# Designing a minibinder against a bacterial reactive intermediate/imine deaminase

Target sequence: MSFKKNIISTDKAPSAVGTYSQGVEFNGVFYFSGQIGIDPADGILKEGFVPQLDQIMKNIDGLLESQDLTRENIIKTTIFVTDLANFGEVNAAYEKYFTAPYPARSCVQAAALPKDAVVEIEVIAAKN

Starting binder, 91 residues: GKRELKRKAKEHEKLALKLIRMAARGEKLPKEEFRKMFKLNKAAMKGLGISPEEQKAYGELDRMDLQNAPPETLRRQKRKAKKLVRKARAQ

Predicted complex (target, then binder):
């Protein structure tokens, strides 16, 4: 049995530029690259925590749609923020985005994020 | 049509070269000019029928990627902009 991984590529989320993929699927599990609040339509990072967070949710939806997945298929999210004072905004966005049963979650404060982003979310999804 | 695609690719090239020179000088890239360059590239690629995989090769850098790009990356972006024009002319 040979090792195979399927590379995910879509214009519905910001392009992967450099030595990474937008996502990788292996054995029905989808590992998506962390998303920051860059709009795939113009390549510009949104200004402010909530606008970046809102764009991240749209980018995640784009990745899911490209693989015929829904938010229901998300099994784990990891949230990086530069300031945990914004955790309440993360909770508010999650309440709008998810319904029970909820994915597993970690949220941590990072010293910095790429391109001076203030929030990043990494998602793992699965399909039966 | 074909003439519109060539025009968009040429317009994109001119703007890309301007922004690349600004990045090389360490200047902040104006958001509106970057947005215009980015959208011209997407429109040209769509009109040329470039596959999603090829689309990633033709200038998908976000604004901060370009602004902070090292010289080698800037040279590559210049070549990609010129290649887009050549593809448009081959239509």
């Amino acid at each position: 049995m040979s090792f195979k991984k399927n590379i995910i590529s879509t214009d519905k989320a910001p392009s992967a530029v450099g030595t990474y993929s937008q996502g990788v699927e292996f054995n029905g599990v989808f590992y998506f690259s962390g998303q920051i609040g860059i709009d795939p339509a113009d390549g510009i990072l949104k200004e402010g925590f909530v606008p970046q967070l809102d764009q991240i949710m749209k980018n995640i939806d784009g990745l899911l749609e490209s693989q015929d997945l829904t938010r229901e298929n998300i099994i784990k999210t990891t949230i990086f923020v530069t300031d945990l004072a914004n955790f309440g905004e993360v909770n508010a966005a999650y309440e709008k985005y998810f319904t029970a049963p909820y994915p597993a979650r970690s949220c941590v404060q990072a010293a910095a994020l790429p391109k001076d982003a203030v929030v990043e979310i990494e998602v793992i999804a699965a399909k039966n | 049509g074909k003439r519109e695609l060539k025009r968009k690719a040429k317009e994109h090239e001119k703007l890309a070269l301007k922004l690349i020179r600004m990045a090389a000088r360490g200047e902040k890239l104006p958001k509106e000019e970057f947005r215009k360059m980015f959208k011209l590239n997407k429109a040209a690629m769509k009109g040329l029928g470039i596959s999603p995989e090829e689309q990633k090769a033709y200038g998908e850098l976000d604004r901060m990627d370009l602004q902070n790009a090292p010289p080698e990356t800037l040279r590559r972006q210049k070549r990609k902009a010129k290649k887009l024009v050549r593809k448009a002319r081959a239509q």

The site on the deaminase consists mostly of loops. The binder's second helix lies against the target loop from Pro40 to Ile44, while binder residues 61 to 65 reach the target's Val17, Gly43 and Lys115, among others.

All structures and binding effects here are computed estimates that only experiments could confirm. Each candidate is compared with the parent, the best design up to that point, and every replacement is in the binder.

## Glutamate in place of Asp65

Q: What does glutamate in place of Asp65, in helix 4, do?

A: It is predicted to be severely damaging. Asp65 forms a salt bridge with target Lys115, whereas the candidate has no reliable binding pose. Glutamate keeps the charge but adds a methylene, so the pairing may depend on precise reach.

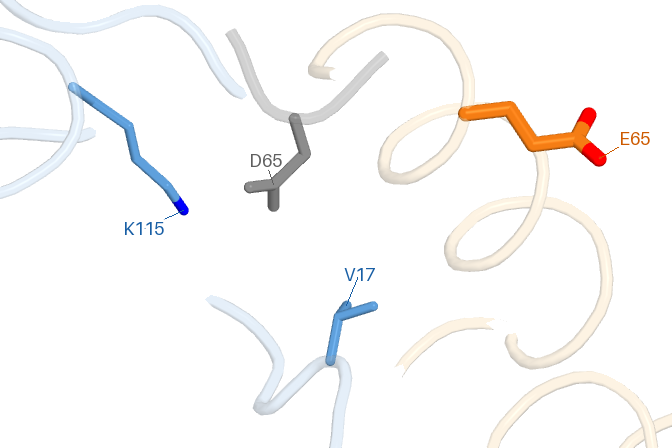
Glutamate (orange) in place of Asp65 (gray), overlaid on the parent's pose, with target Val17 and Lys115 (blue). Only one of the repeated predictions is pictured each time, with dashes for its possible hydrogen bonds; the text follows the consensus of the predictions, so the two can differ.

## Arginine at 38, tyrosine at 63

Q: How does the binder fare with arginine in place of Phe38 and tyrosine in place of Arg63?

A: The prediction is heavy damage. In the parent, Phe38 covers target Ala41, Asp42 and Gly43, while Arg63 touches target Ile44 and hydrogen-bonds to Gly43, backbone to backbone. The candidate cannot be placed with confidence. A flexible, charged arginine may be a poor substitute for a flat ring, though neither replacement is isolated.

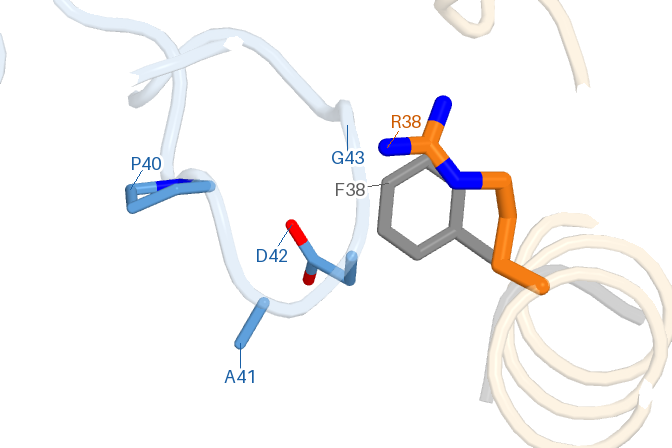
Arginine in place of Phe38, with target residues Pro40 to Gly43.

## Leucine at 60, glycine at 65

Q: What follows from leucine in place of Glu60 and glycine in place of Asp65?

A: This pair is predicted to be very damaging. Loop residue Glu60 only grazes target Ser15 and Val17, but glycine at 65 removes the carboxylate facing target Lys115 and may loosen helix 4. Either replacement could contribute to the uncertain pose.

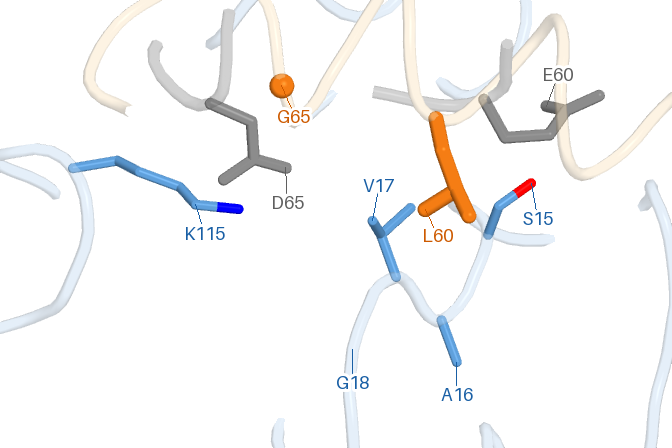
Leucine at 60 and glycine at 65, overlaid on the parent's pose, with target Ser15 to Gly18 and Lys115.

## Glutamate at 31, serine at 42, aspartate at 60

Q: What about glutamate in place of Lys31, serine in place of Lys42 and aspartate in place of Glu60?

A: The combination is predicted to be damaging. Position 31 still touches target Ile44 but loses its salt bridge to target Glu47, whose charge it now shares. Short Ser42 loses lysine's hydrogen bond to the backbone of target Pro40. Asp60 gains a hydrogen bond to target Ser15, apparently too little to compensate.

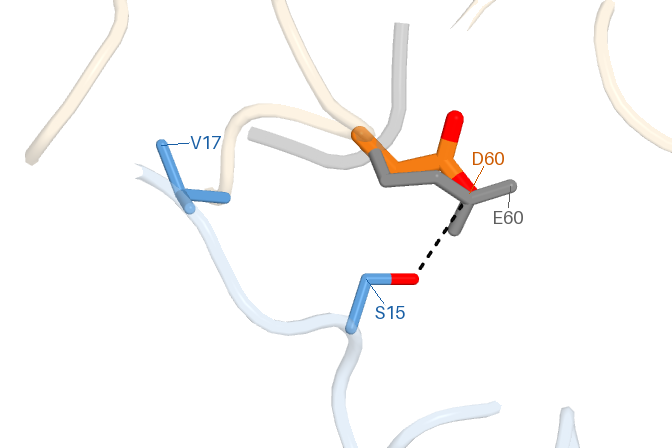
Aspartate in place of Glu60, with target Ser15 and Val17.

## Phenylalanine at 60, threonine at 62, tyrosine at 63

Q: What comes of phenylalanine in place of Glu60, threonine in place of Asp62 and tyrosine in place of Arg63?

A: Together they are predicted to be highly damaging. The parent's Asp62, in a loop, rests against target Ile38 and Gly43 and forms a salt bridge with Lys115. Neutral threonine cannot supply that charge, one possible reason why no dependable pose emerges.

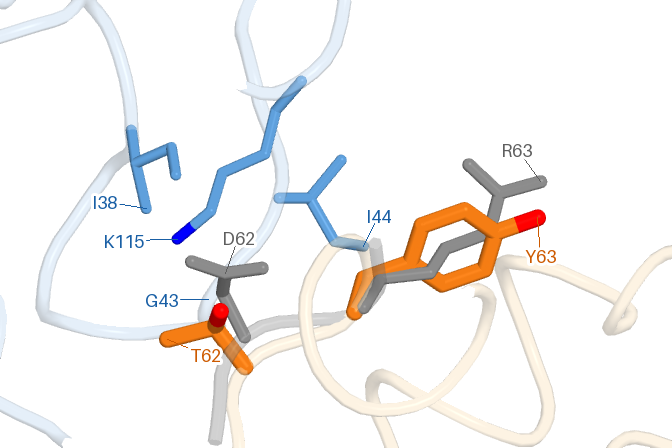
Threonine at 62 and tyrosine at 63, overlaid on the parent's pose, with target Ile38, Gly43, Ile44 and Lys115.

## Isoleucine at 31, histidine at 38, glutamine at 63

Q: How do isoleucine in place of Lys31, histidine in place of Phe38 and glutamine in place of Arg63 perform?

A: Severe damage is predicted, and the pose is unresolved. Isoleucine cannot pair with target Glu47, histidine offers the target loop a smaller, more polar ring, and glutamine shortens the side chain beside target Ile44. Their effects cannot be separated.

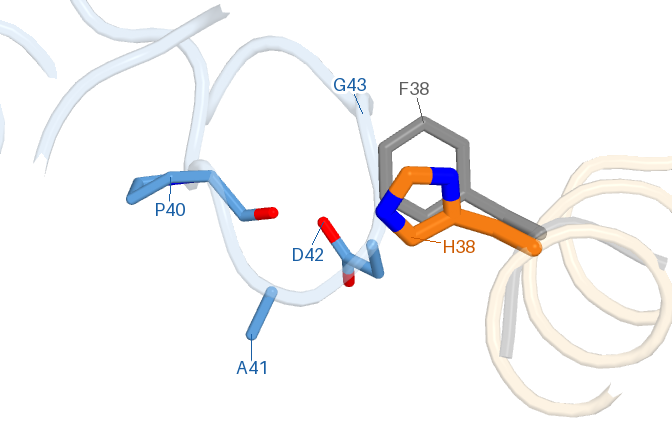
Histidine in place of Phe38, overlaid on the parent's pose, with target Pro40 to Gly43.

## Serine in place of Glu60

Q: What does serine in place of Glu60 do alone?

A: It is predicted to be advantageous, and this candidate becomes the parent. Glutamate's marginal contacts with target Ser15 and Val17 disappear, and serine makes no lasting ones. Elsewhere, binder Pro52 now meets target Ser9. The smaller, uncharged residue may let the binder settle differently, but the local contacts do not explain the gain.

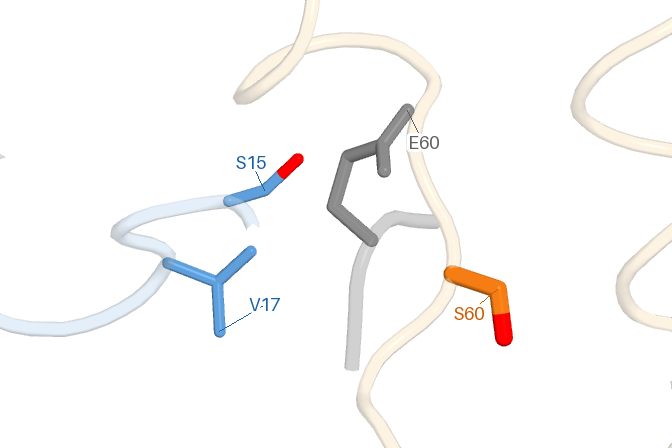
Serine in place of Glu60, with target Ser15 and Val17.

## Glutamine at 34, tyrosine at 35, phenylalanine at 63

Q: What happens with glutamine in place of Phe34, tyrosine in place of Arg35 and phenylalanine in place of Arg63?

A: The trio is predicted to be strongly damaging. In the parent, Phe34 lies against target Gly43 and Ile44, and Arg35 touches Ile44 while forming a salt bridge with target Asp42. Losing both a nonpolar ring and a charge pair from helix 2 could explain why the candidate finds no clear pose.

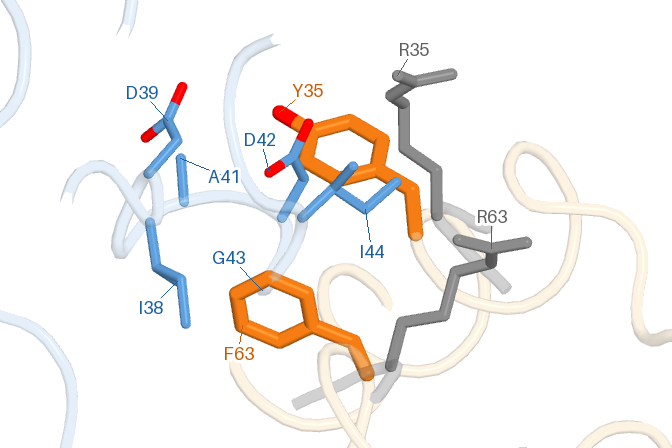
Tyrosine at 35 and phenylalanine at 63, overlaid on the parent's pose, with target residues including Asp42, Gly43 and Ile44.

## Tyrosine at 63, glutamate at 76

Q: What is the effect of tyrosine in place of Arg63 and glutamate in place of Arg76?

A: The pair is predicted to be advantageous, and both are carried forward. Tyr63 keeps the contact with target Ile44 and the backbone hydrogen bond to Gly43, which needs no particular side chain. Position 76, in helix 5, has no persistent target contact before or after. The contacts thus leave the gain unexplained, and neither replacement can take sole credit. Tyrosine's success here suggests that its companions caused the earlier losses, although that parent differed at position 60.

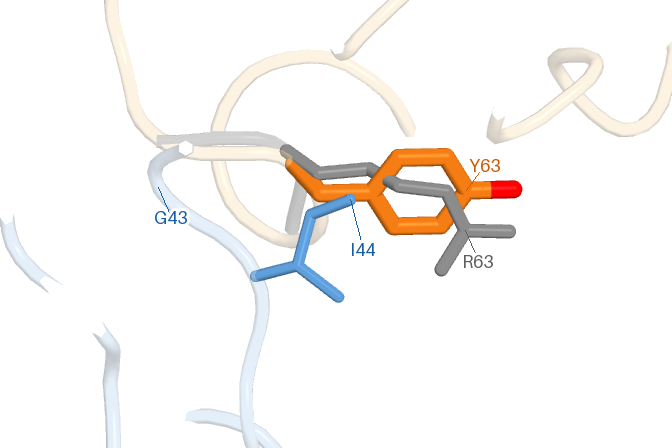
Tyrosine in place of Arg63, with target Gly43 and Ile44.

## Methionine at 38, threonine at 53, glutamate at 62

Q: How about methionine in place of Phe38, threonine in place of Glu53 and glutamate in place of Asp62?

A: These are predicted to be very damaging, leaving no trustworthy pose. Glu53, in helix 3, only brushes target Ser9. The other two replacements are likelier causes: methionine lacks a flat face for the target loop, and glutamate may misplace the charge that meets target Lys115.

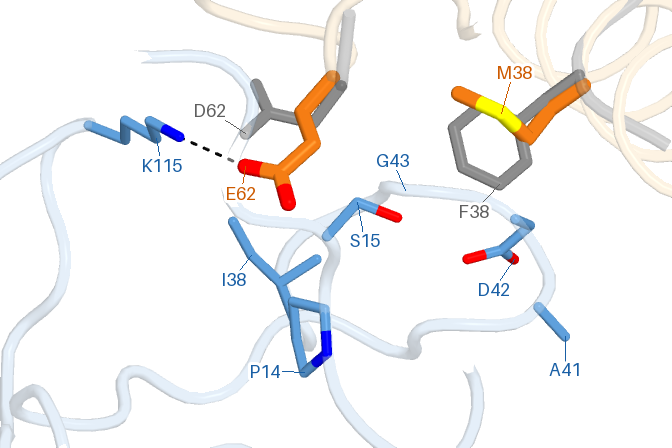
Methionine at 38 and glutamate at 62, with target residues including Ile38, Ala41 to Gly43 and Lys115.

## Tyrosine at 35, leucine at 38, arginine at 53

Q: What results from tyrosine in place of Arg35, leucine in place of Phe38 and arginine in place of Glu53?

A: Again the predicted damage is large, and the binder's placement is uncertain. Tyrosine gives up the salt bridge with target Asp42, branched leucine may fit the loop less well than a ring, and arginine reverses the charge near target Ser9.

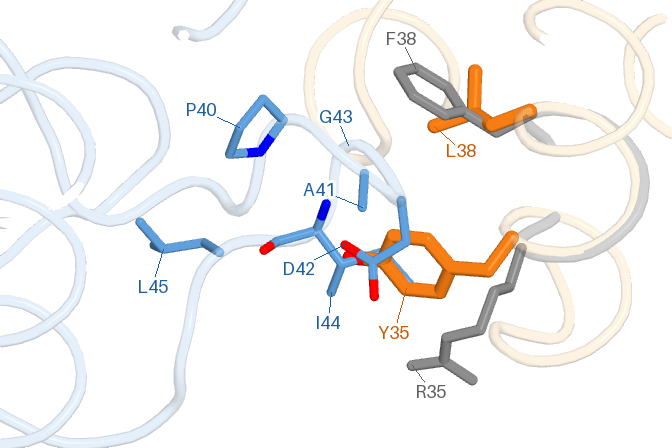
Tyrosine at 35 and leucine at 38, overlaid on the parent's pose, with target Pro40 to Leu45.

## Tyrosine in place of Met64

Q: What does tyrosine in place of Met64, in helix 4, change?

A: It is predicted to be tolerated, with no clear gain, so the parent stays. Both side chains lie against target Lys115, presumably along its hydrocarbon stem. Binder Lys56 loses its contacts with target Ala16 and Tyr20, and binder Tyr63 its contact with Ile44, at no evident net cost.

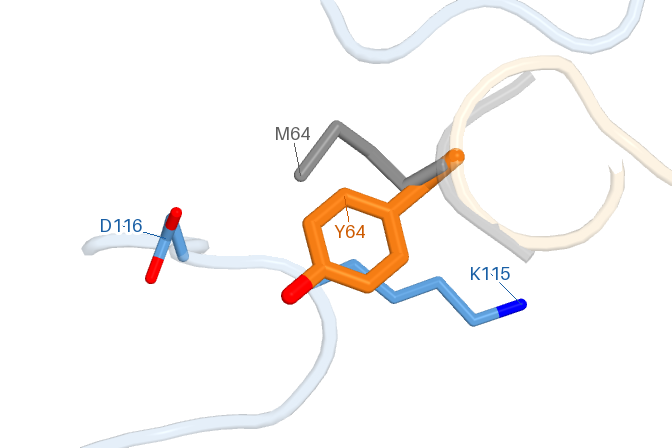
Tyrosine in place of Met64, with target Lys115 and Asp116.

## Serine in place of Phe38

Q: How does serine in place of Phe38 fare by itself?

A: This single replacement is predicted to be severely damaging. With the ring gone from target Ala41, Asp42 and Gly43, no convincing pose remains. Glycine leaves the target's backbone exposed, and a broad ring probably covers it in a way that small, polar serine cannot.

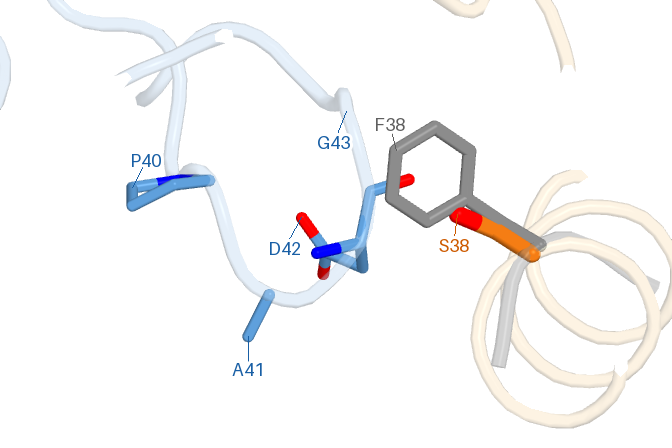
Serine in place of Phe38, with target Pro40 to Gly43.

## Phenylalanine in place of Leu61

Q: What about phenylalanine in place of Leu61, in the loop before helix 4?

A: The predicted effect is neutral, and the parent is kept. Both residues touch target Val17, which seems to accept either hydrophobic shape.

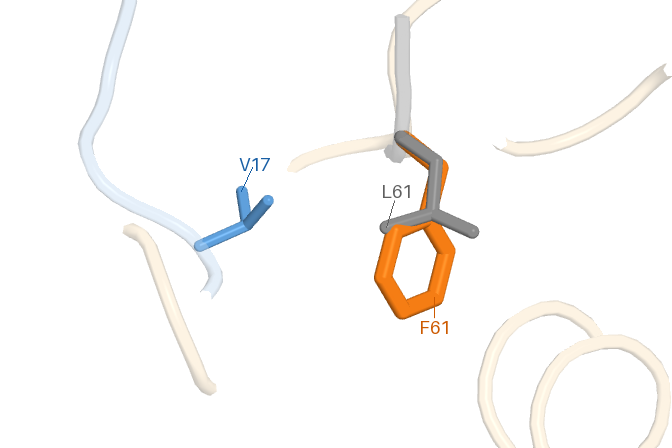
Phenylalanine in place of Leu61, with target Val17.

## Leucine at 34, asparagine at 53 and 65

Q: What follows from leucine in place of Phe34 and asparagine in place of both Glu53 and Asp65?

A: The set is predicted to be highly damaging and yields no settled pose. Leucine offers less surface to target Gly43 and Ile44, and Asn65 keeps aspartate's size but lacks the charge for target Lys115. Either could matter more than the change at peripheral position 53.

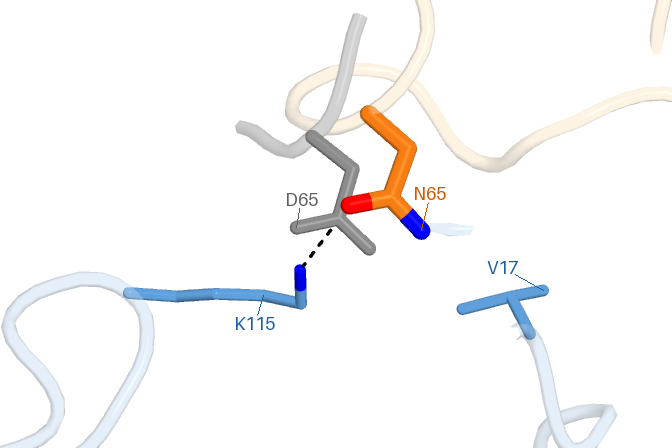
Asparagine in place of Asp65, with target Val17 and Lys115.

## Glutamate at 56, phenylalanine at 61, tyrosine at 64

Q: How does the binder respond to glutamate in place of Lys56, phenylalanine in place of Leu61 and tyrosine in place of Met64?

A: The combination is predicted to be advantageous, and all three are kept. Lys56, in helix 3, touches target Ala16 and Val17 and hydrogen-bonds to the backbone of Gly18 and Tyr20, whereas Glu56 merely skims Gly18. Phe61 and Tyr64 retain their contacts with target Val17 and Lys115, respectively, and binder Asp62 loses its contact with target Ile38. These losses do not account for a gain. Since each aromatic replacement is neutral alone, the benefit may come from Glu56 or from the three acting together.

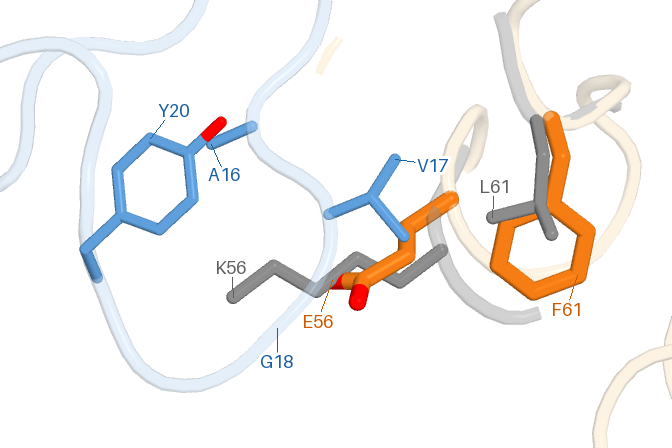
Glutamate at 56 and phenylalanine at 61, with target Ala16, Val17, Gly18 and Tyr20.

## The resulting design

The best design overall: GKRELKRKAKEHEKLALKLIRMAARGEKLPKEEFRKMFKLNKAAMKGLGISPEEQEAYGSFDYYDLQNAPPETLREQKRKAKKLVRKARAQ

It carries Glu56, Ser60, Phe61, Tyr63, Tyr64 and Glu76. It is predicted to bind far better than the starting design, with a confidently modelled interface.

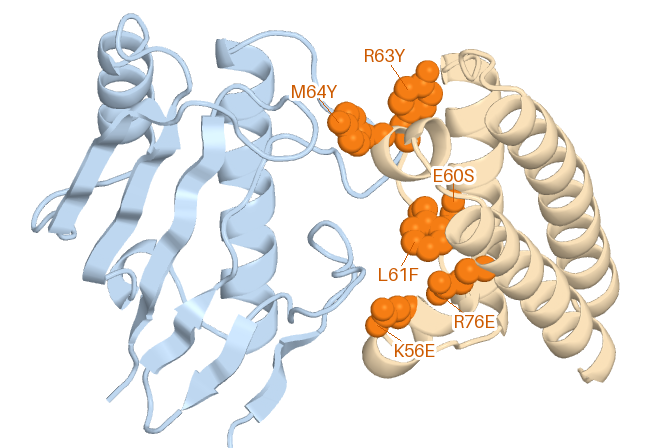
The final complex, with the target pale blue, the binder pale orange and the side chains that differ from the start as orange spheres.

## What this target wants from a binder

The predictions favor phenylalanine at binder positions 34 and 38, covering target Ala41 to Ile44, with the firmest evidence at 38. Around them, they favor Lys31 facing target Glu47, Arg35 facing target Asp42, and Lys42 reaching the backbone of target Pro40, though these three are only tested in combinations.

Target Lys115 is best served in the models by two short acids, binder Asp62 and Asp65. The backbone at binder position 63 bonds to target Gly43 with either arginine or tyrosine. Positions 61 and 64 accept large hydrophobic or aromatic side chains, position 60 does better with serine than glutamate, and Pro52 adds contact with target Ser9 and Thr10.

The predictions argue against removing the helix 2 rings, disrupting the charge pairs, or lengthening Asp65 by even one carbon. They also caution against chasing contacts for their own sake, since several favored replacements add none.